# Mutating a helical minibinder against a Meiothermus nucleotidyltransferase domain protein

An isoleucine sits at the centre of the binding site on this target, a nucleotidyltransferase domain protein from Meiothermus. With neighbouring leucines, it forms a nonpolar stripe along one helix, bordered by charged side chains.

Target sequence: MATLAGETLESIVALIRERLSPLAIYLFGSQAEGQAQPGSDLDIAVLGSAPYDPWALFVLAQDLVVLQESQPEVDLVDLATAPPALRARVVTQGWRVYCANRLRCDLFEIRVLKEYAYLQEERRPILEDIQRRGRIYG

Starting binder sequence: SDLEKMERLVAELKELMLQFHFPIVSGDPDAPKKIKKLRKEIKKQAKKIIEQSENNDVLTDDEKQFMKDLYDYF

Every structure and outcome described here is computed, and none is measured.

The binder has 74 residues and carries all the mutations, so any residue numbered above 74 is the target's. The stripe comprises target L103, L107, I110 and L113. Binder helix 1 lays M6, V10, L13, M17 and L18 along it, while K14 pairs with target D106 and E109. From helix 3, F66 and Y73 cover target L107.

## Mutant 1: A11G, L18V

Both positions lie in helix 1, where A11 grazes target D106 and L18 rests on T92 and L113. Predicted binding after A11G and L18V remains comparable. G11 still grazes D106, and the shorter V18 keeps only L113, which suggests that its contact with T92 is dispensable. The starting binder stays the best design so far.

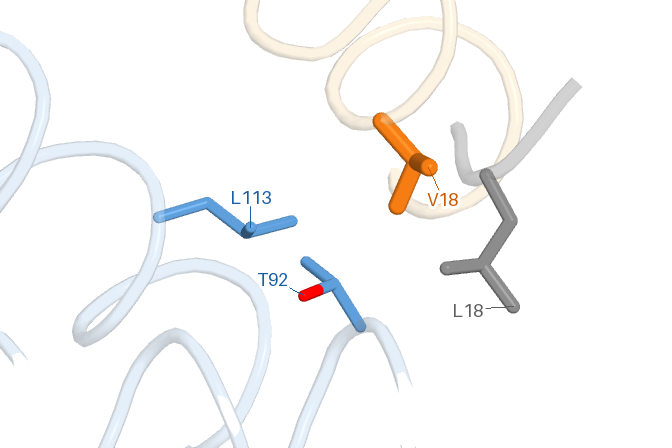
L18V beside target T92 and L113, with the old side chain gray, the new one orange and target residues blue. Dashes in these pictures mark polar contacts in a single prediction; the text goes by what most predictions agree on, which may be fewer bonds.

## Mutant 2: K47Q, D62E, Y73F, F74M

K47 in helix 2 has no lasting target contact. In helix 3, D62 forms a salt bridge with R104 and Y73 meets L107, R111 and K114, while the terminal F74 touches L107. The predicted result for these four mutations is a neutral change. F73 adds I110, but E62 and M74 only brush their partners, so gains and losses may cancel. None is kept.

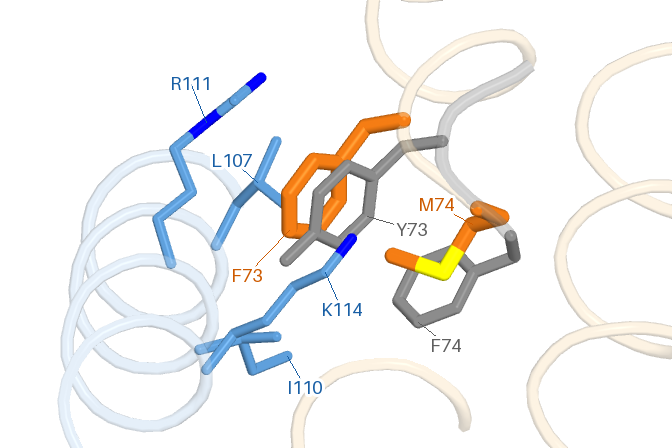
Y73F and F74M with target L107, I110, R111 and K114.

## Mutant 3: K14Y, F66I

K14 lies across target I110 and forms salt bridges with D106 and E109, close to the positive R96. F66 covers L103, R104 and L107. If the binder undergoes K14Y and F66I, the complex is predicted to form less readily. Y14 hydrogen-bonds to E109 and reaches V91 and L113 but has no salt bridges, and I66 loses L107. Either loss could be responsible, and both mutations are dropped.

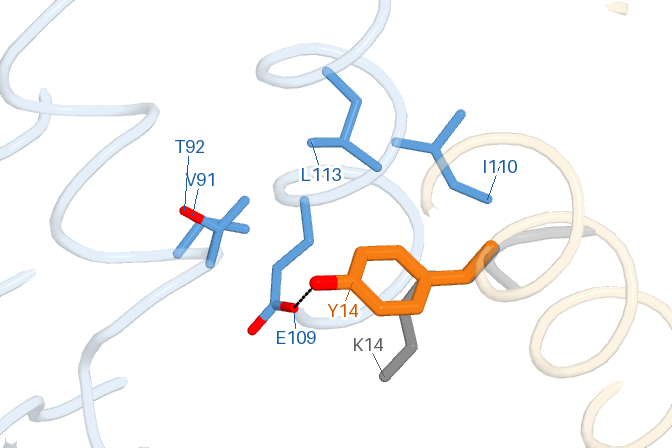
K14Y with target V91, T92, E109, I110 and L113, the old binder overlaid on the new pose.

## Mutant 4: E7V, K14H, M17Q, H21V

Along helix 1, E7 skims target R102 and L103, K14 pairs with D106 and E109, M17 sits against I110, L113 and K114, and H21 touches A117. Together these mutations are expected to lower affinity sharply. No reliable pose emerges, so there are no new contacts to interpret. Losing the lysine's salt bridges may contribute, and the set is discarded.

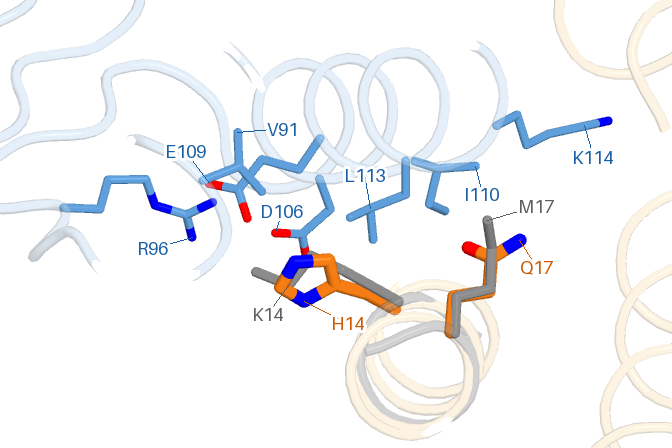
K14H and M17Q overlaid on the earlier pose, near target D106, E109, I110, L113 and K114.

## Mutant 5: L18Y

L18 contacts target T92 and L113, near one end of the stripe. Modelled binding after L18Y stays about the same. The tyrosine meets the same residues, so there appears to be room for a ring but little reward for one. Leucine stays.

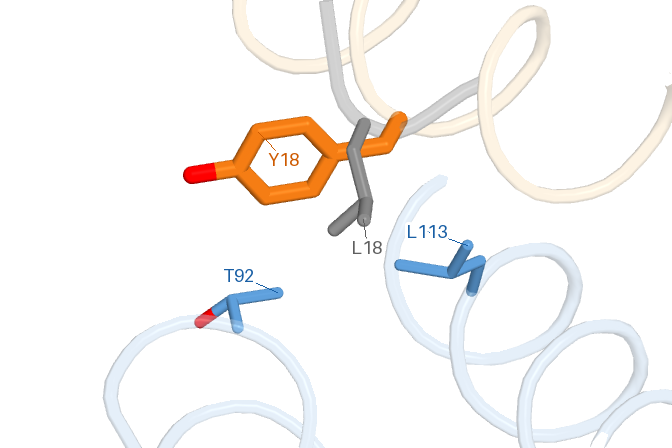
L18Y against target T92 and L113.

## Mutant 6: M17D

M17 spreads its flexible side chain over target I110, L113 and K114. The computed result for M17D is a setback. Aspartate hardly reaches I110 and K114 and leaves L113 altogether. A short, charged group probably pays to shed water beside the stripe while covering little of it. Methionine stays.

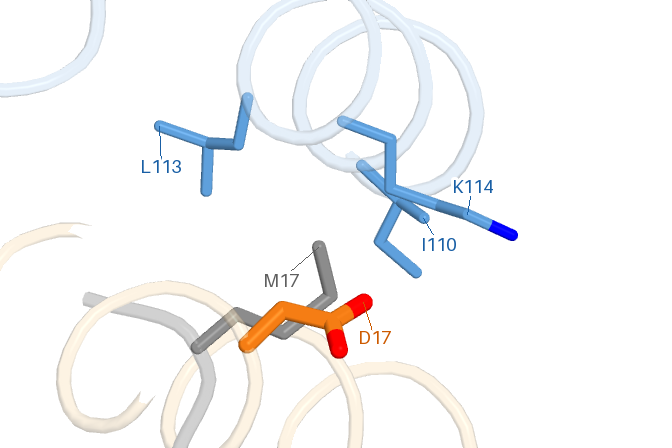
M17D with target I110, L113 and K114.

## Mutant 7: V10R, K14E, L18V, D62Y

V10 rests on target L103 and D106, and L18 on T92 and L113. K14 pairs with D106 and E109, and D62 with R104. With all four mutations, the complex is predicted to form far less readily. The binder cannot be placed with confidence. Glutamate facing two target acids is a plausible cause, as is a bulky arginine on the stripe, but neither is tested alone. All four are dropped.

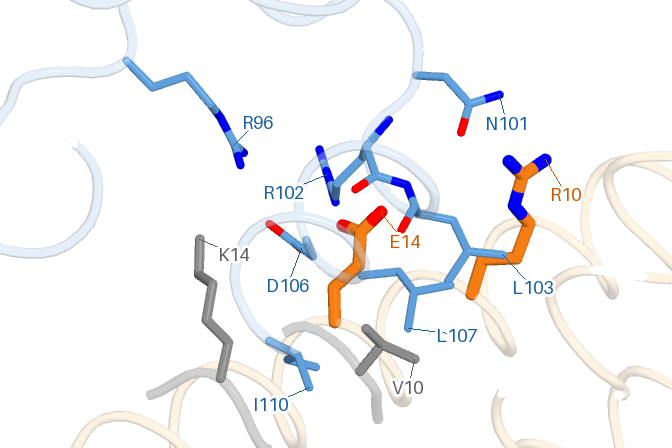
K14E and V10R overlaid on the earlier pose, near target R96, L103, D106, L107 and I110.

## Mutant 8: L13F

L13 in helix 1 leans on the target's central I110. L13F is expected to raise affinity. Phenylalanine has the same partner, and its broad ring may fit against it more snugly in this pose. Binder R39 also no longer lies near target K114, which may ease charge repulsion. This mutant becomes the best design so far.

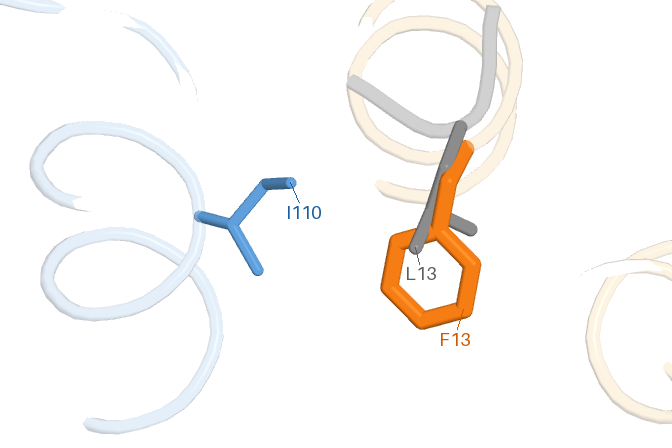
L13F against target I110.

## Mutant 9: F13H, E63P

F13 covers target I110, while E63 in helix 3 only brushes R104. Predicted binding after F13H and E63P deteriorates greatly. H13 still meets I110, and P63 has no persistent contact. A polar ring likely suits isoleucine poorly, and proline may distort helix 3, but the two effects cannot be separated. Neither mutation is kept.

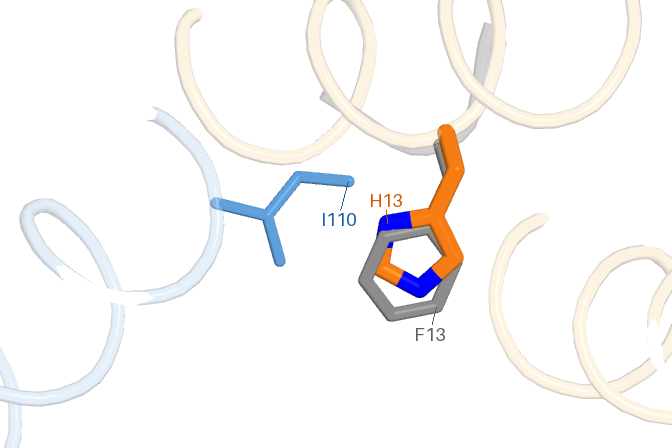
F13H against target I110.

## Mutant 10: M17F, E63D

M17 lies on target I110, L113 and K114, and E63 sits at the fringe of R104. In the prediction, M17F with E63D amounts to a neutral change. F17 trades I110 for A117, and D63 gains a salt bridge with R104. Such a pairing may be worth little when exposed to water. The best design so far still carries only L13F.

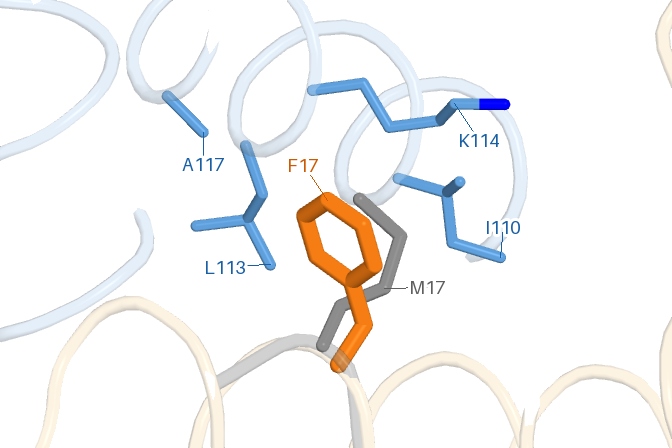
M17F with target I110, L113, K114 and A117.

## Mutant 11: F66Y

F66 in helix 3 presses against target L103, R104 and L107. If the binder undergoes F66Y, the complex is expected to form less readily. Tyrosine keeps the same partners, while binder L70 gains contact with L103 and E7 loses it. These contacts do not explain the decline, though partly burying a hydroxyl could. Phenylalanine stays.

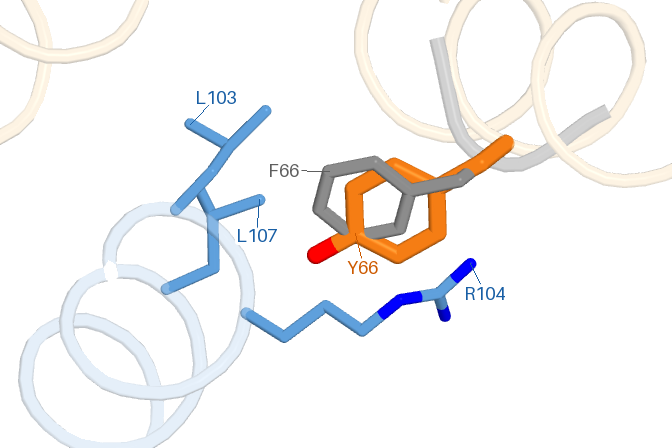
F66Y with target L103, R104 and L107.

## Mutant 12: K14W, I24M

K14 holds its salt bridges with target D106 and E109, whereas I24, late in helix 1, has no regular partner. K14W with I24M is expected to raise affinity. W14 hydrogen-bonds to E109 and lies on I110, and M24 reaches A117, Q120 and E121. The pose shifts, bringing V10 onto L107 and moving H21 from A117 to T92 and L113. The extended interface may explain the gain, though neither mutation is isolated. Both join the best design so far.

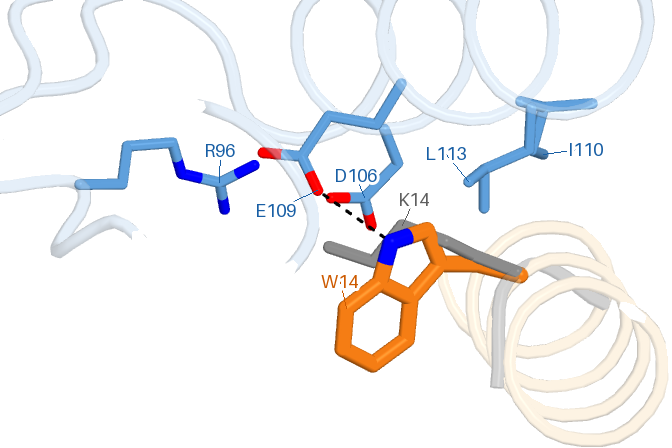
K14W with target R96, D106, E109, I110 and L113.

## Mutant 13: F66L, M67F

In the shifted pose, F66 sits on target I110 and R111, and its neighbour M67 skims L107. Computed binding after F66L and M67F deteriorates severely. The binder moves again, putting L66 on L103 and R104 and F67 on L103, while helix 1 loses the contacts of V10 with L107, M17 with L113 and H21 with T92. Moving the ring by one position probably changes how both helices seat. The pair is dropped.

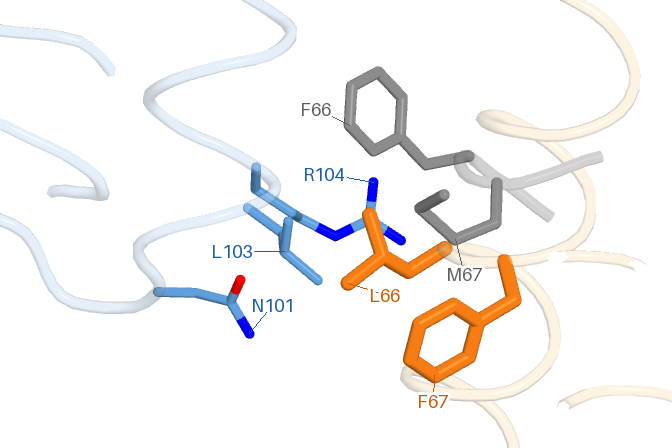
F66L and M67F with target N101, L103 and R104, the old binder overlaid on the new pose.

## Mutant 14: W14K, P23A, K68V, Y73F

W14 engages target E109 and I110, and Y73 lies against K114 and Y118. P23 in helix 1 and K68 in helix 3 have no stable target contact. The predicted result for this set is an improvement. K14 recovers its salt bridges with D106 and E109, F73 adds A117, and binder L70 gains I110. A23 and V68 stay off the target, although replacing proline may steady helix 1. The credit cannot be divided, and all four enter the best design so far.

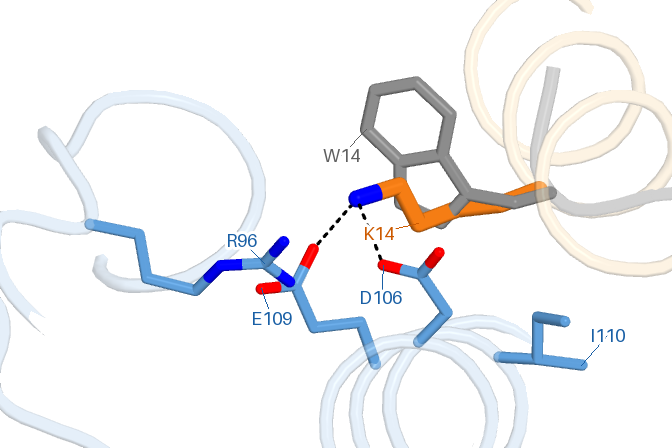
W14K with target R96, D106, E109 and I110.

## Mutant 15: M17Q

M17 now touches target L113 and K114. If the binder undergoes M17Q, the complex is predicted to form just as readily. Glutamine lies against I110 and L113 and hydrogen-bonds to the I110 backbone. Being longer than aspartate and uncharged, it seems able to stand in for methionine. It is not carried forward.

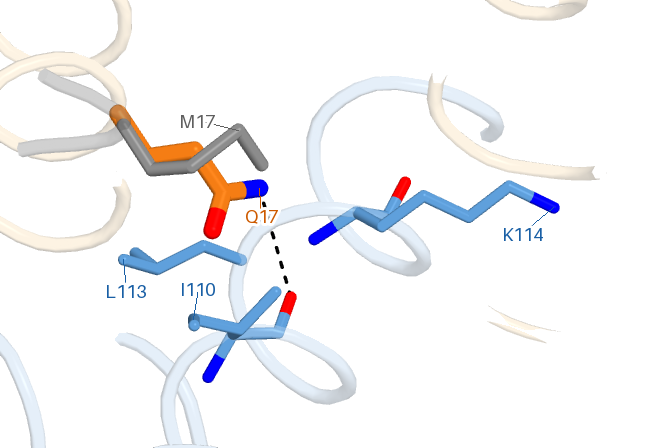
M17Q with target I110, L113 and K114.

## Mutant 16: M24L, D28S

M24 rests on target Q120, and the loop residue D28 has no consistent partner. M24L with D28S is expected to leave affinity intact. L24 keeps Q120 and adds A117, while S28 remains unengaged. Either nonpolar side chain apparently serves at this edge of the site, and the best design so far is unchanged.

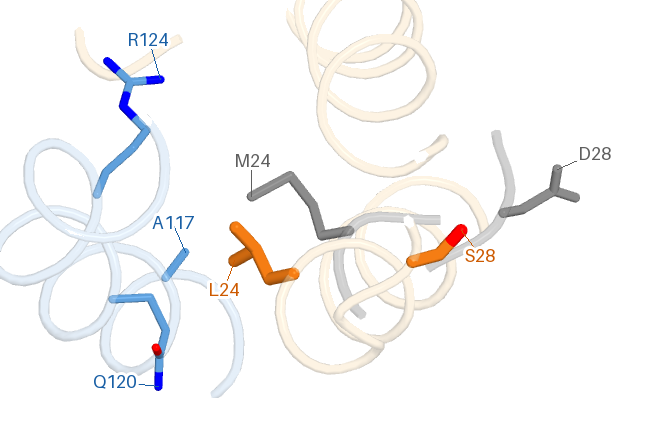
M24L and D28S with target A117, Q120 and R124.

## Mutant 17: F13L, F73R

F13 contacts target I110, and F73 covers K114, A117 and Y118. Predicted binding after F13L and F73R remains comparable. L13 keeps I110, but R73 only grazes Y118. New contacts elsewhere may compensate, as binder E63 pairs with R104, F66 reaches K114 and F74 meets Y118. The benefit of a ring at position 13 may therefore depend on its surroundings. Neither mutation is adopted.

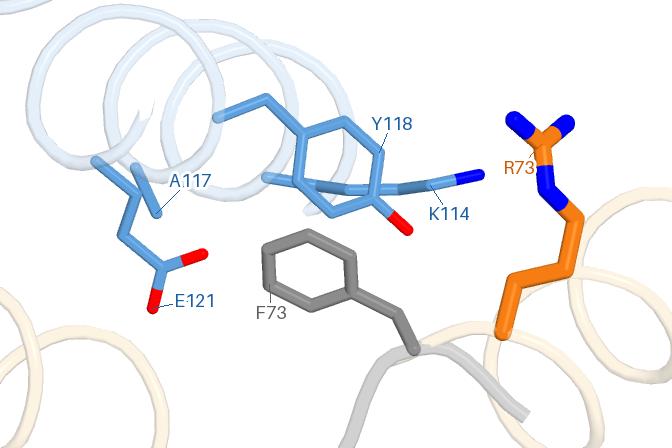
F73R with target K114, A117, Y118 and E121.

## Mutant 18: V10I

V10 nestles among target L103, D106 and L107. The modelled result for V10I is a neutral change. Isoleucine meets the same residues, so its extra carbon seems to fit without adding much. A salt bridge again appears between binder E63 and target R104, with no overall gain. Valine stays.

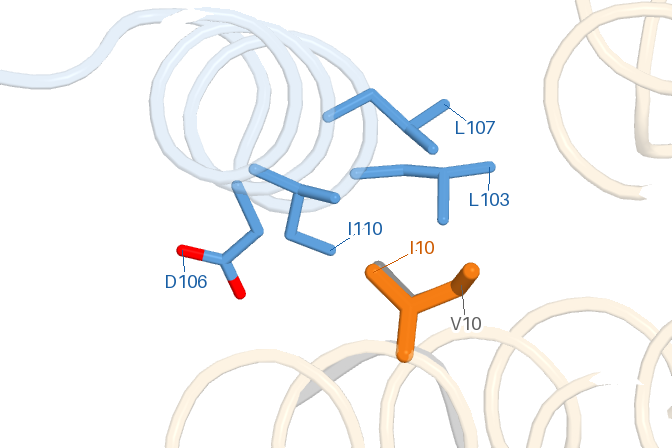
V10I with target L103, D106, L107 and I110.

## The final design

Mutant 14 is the best design overall and is predicted to bind far better than the starting binder. It carries L13F, P23A, I24M, K68V and Y73F, with position 14 back at lysine.

Final sequence: SDLEKMERLVAEFKELMLQFHFAMVSGDPDAPKKIKKLRKEIKKQAKKIIEQSENNDVLTDDEKQFMVDLYDFF

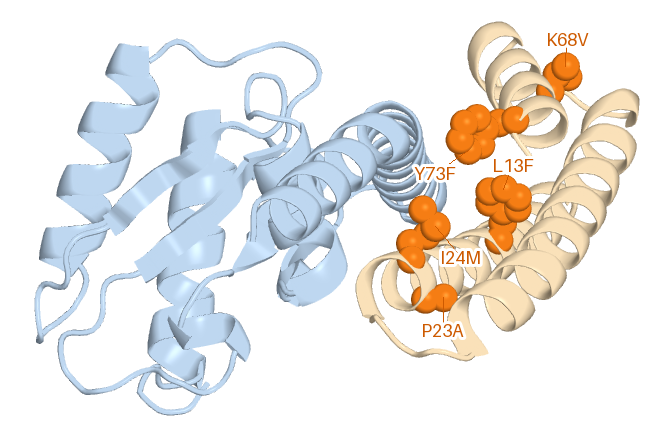
The final complex, with the target pale blue, the binder pale orange and side chains that differ from the start as orange spheres.

## What this target wants from a binder

The predictions favor nonpolar cover along target L103, L107, I110 and L113, supplied by binder positions 6, 10, 13, 17 and 18 in helix 1 and 66 and 70 in helix 3. Phenylalanine at 13 is the only single mutation that improves predicted binding, although leucine serves in a later combination. Phenylalanine is also favored at 66, where every mutant that replaces it fares worse. At 14, lysine pairs with target D106 and E109, and tryptophan is workable alongside M24.

Other positions are more permissive. The predictions accept valine or isoleucine at 10, a sizeable uncharged residue at 17, and leucine, valine or tyrosine at 18. Methionine or leucine at 24 extends the interface to target Q120, and phenylalanine at 73 covers A117 and Y118 without appearing essential. Added salt bridges to R104 bring no evident benefit.

The predictions most directly disfavor aspartate at 17 and tyrosine at 66. On the weaker evidence of combined mutations, they also argue against arginine at 10, histidine at 13, glutamate or histidine at 14, proline at 63, and moving the aromatic ring from 66 to 67.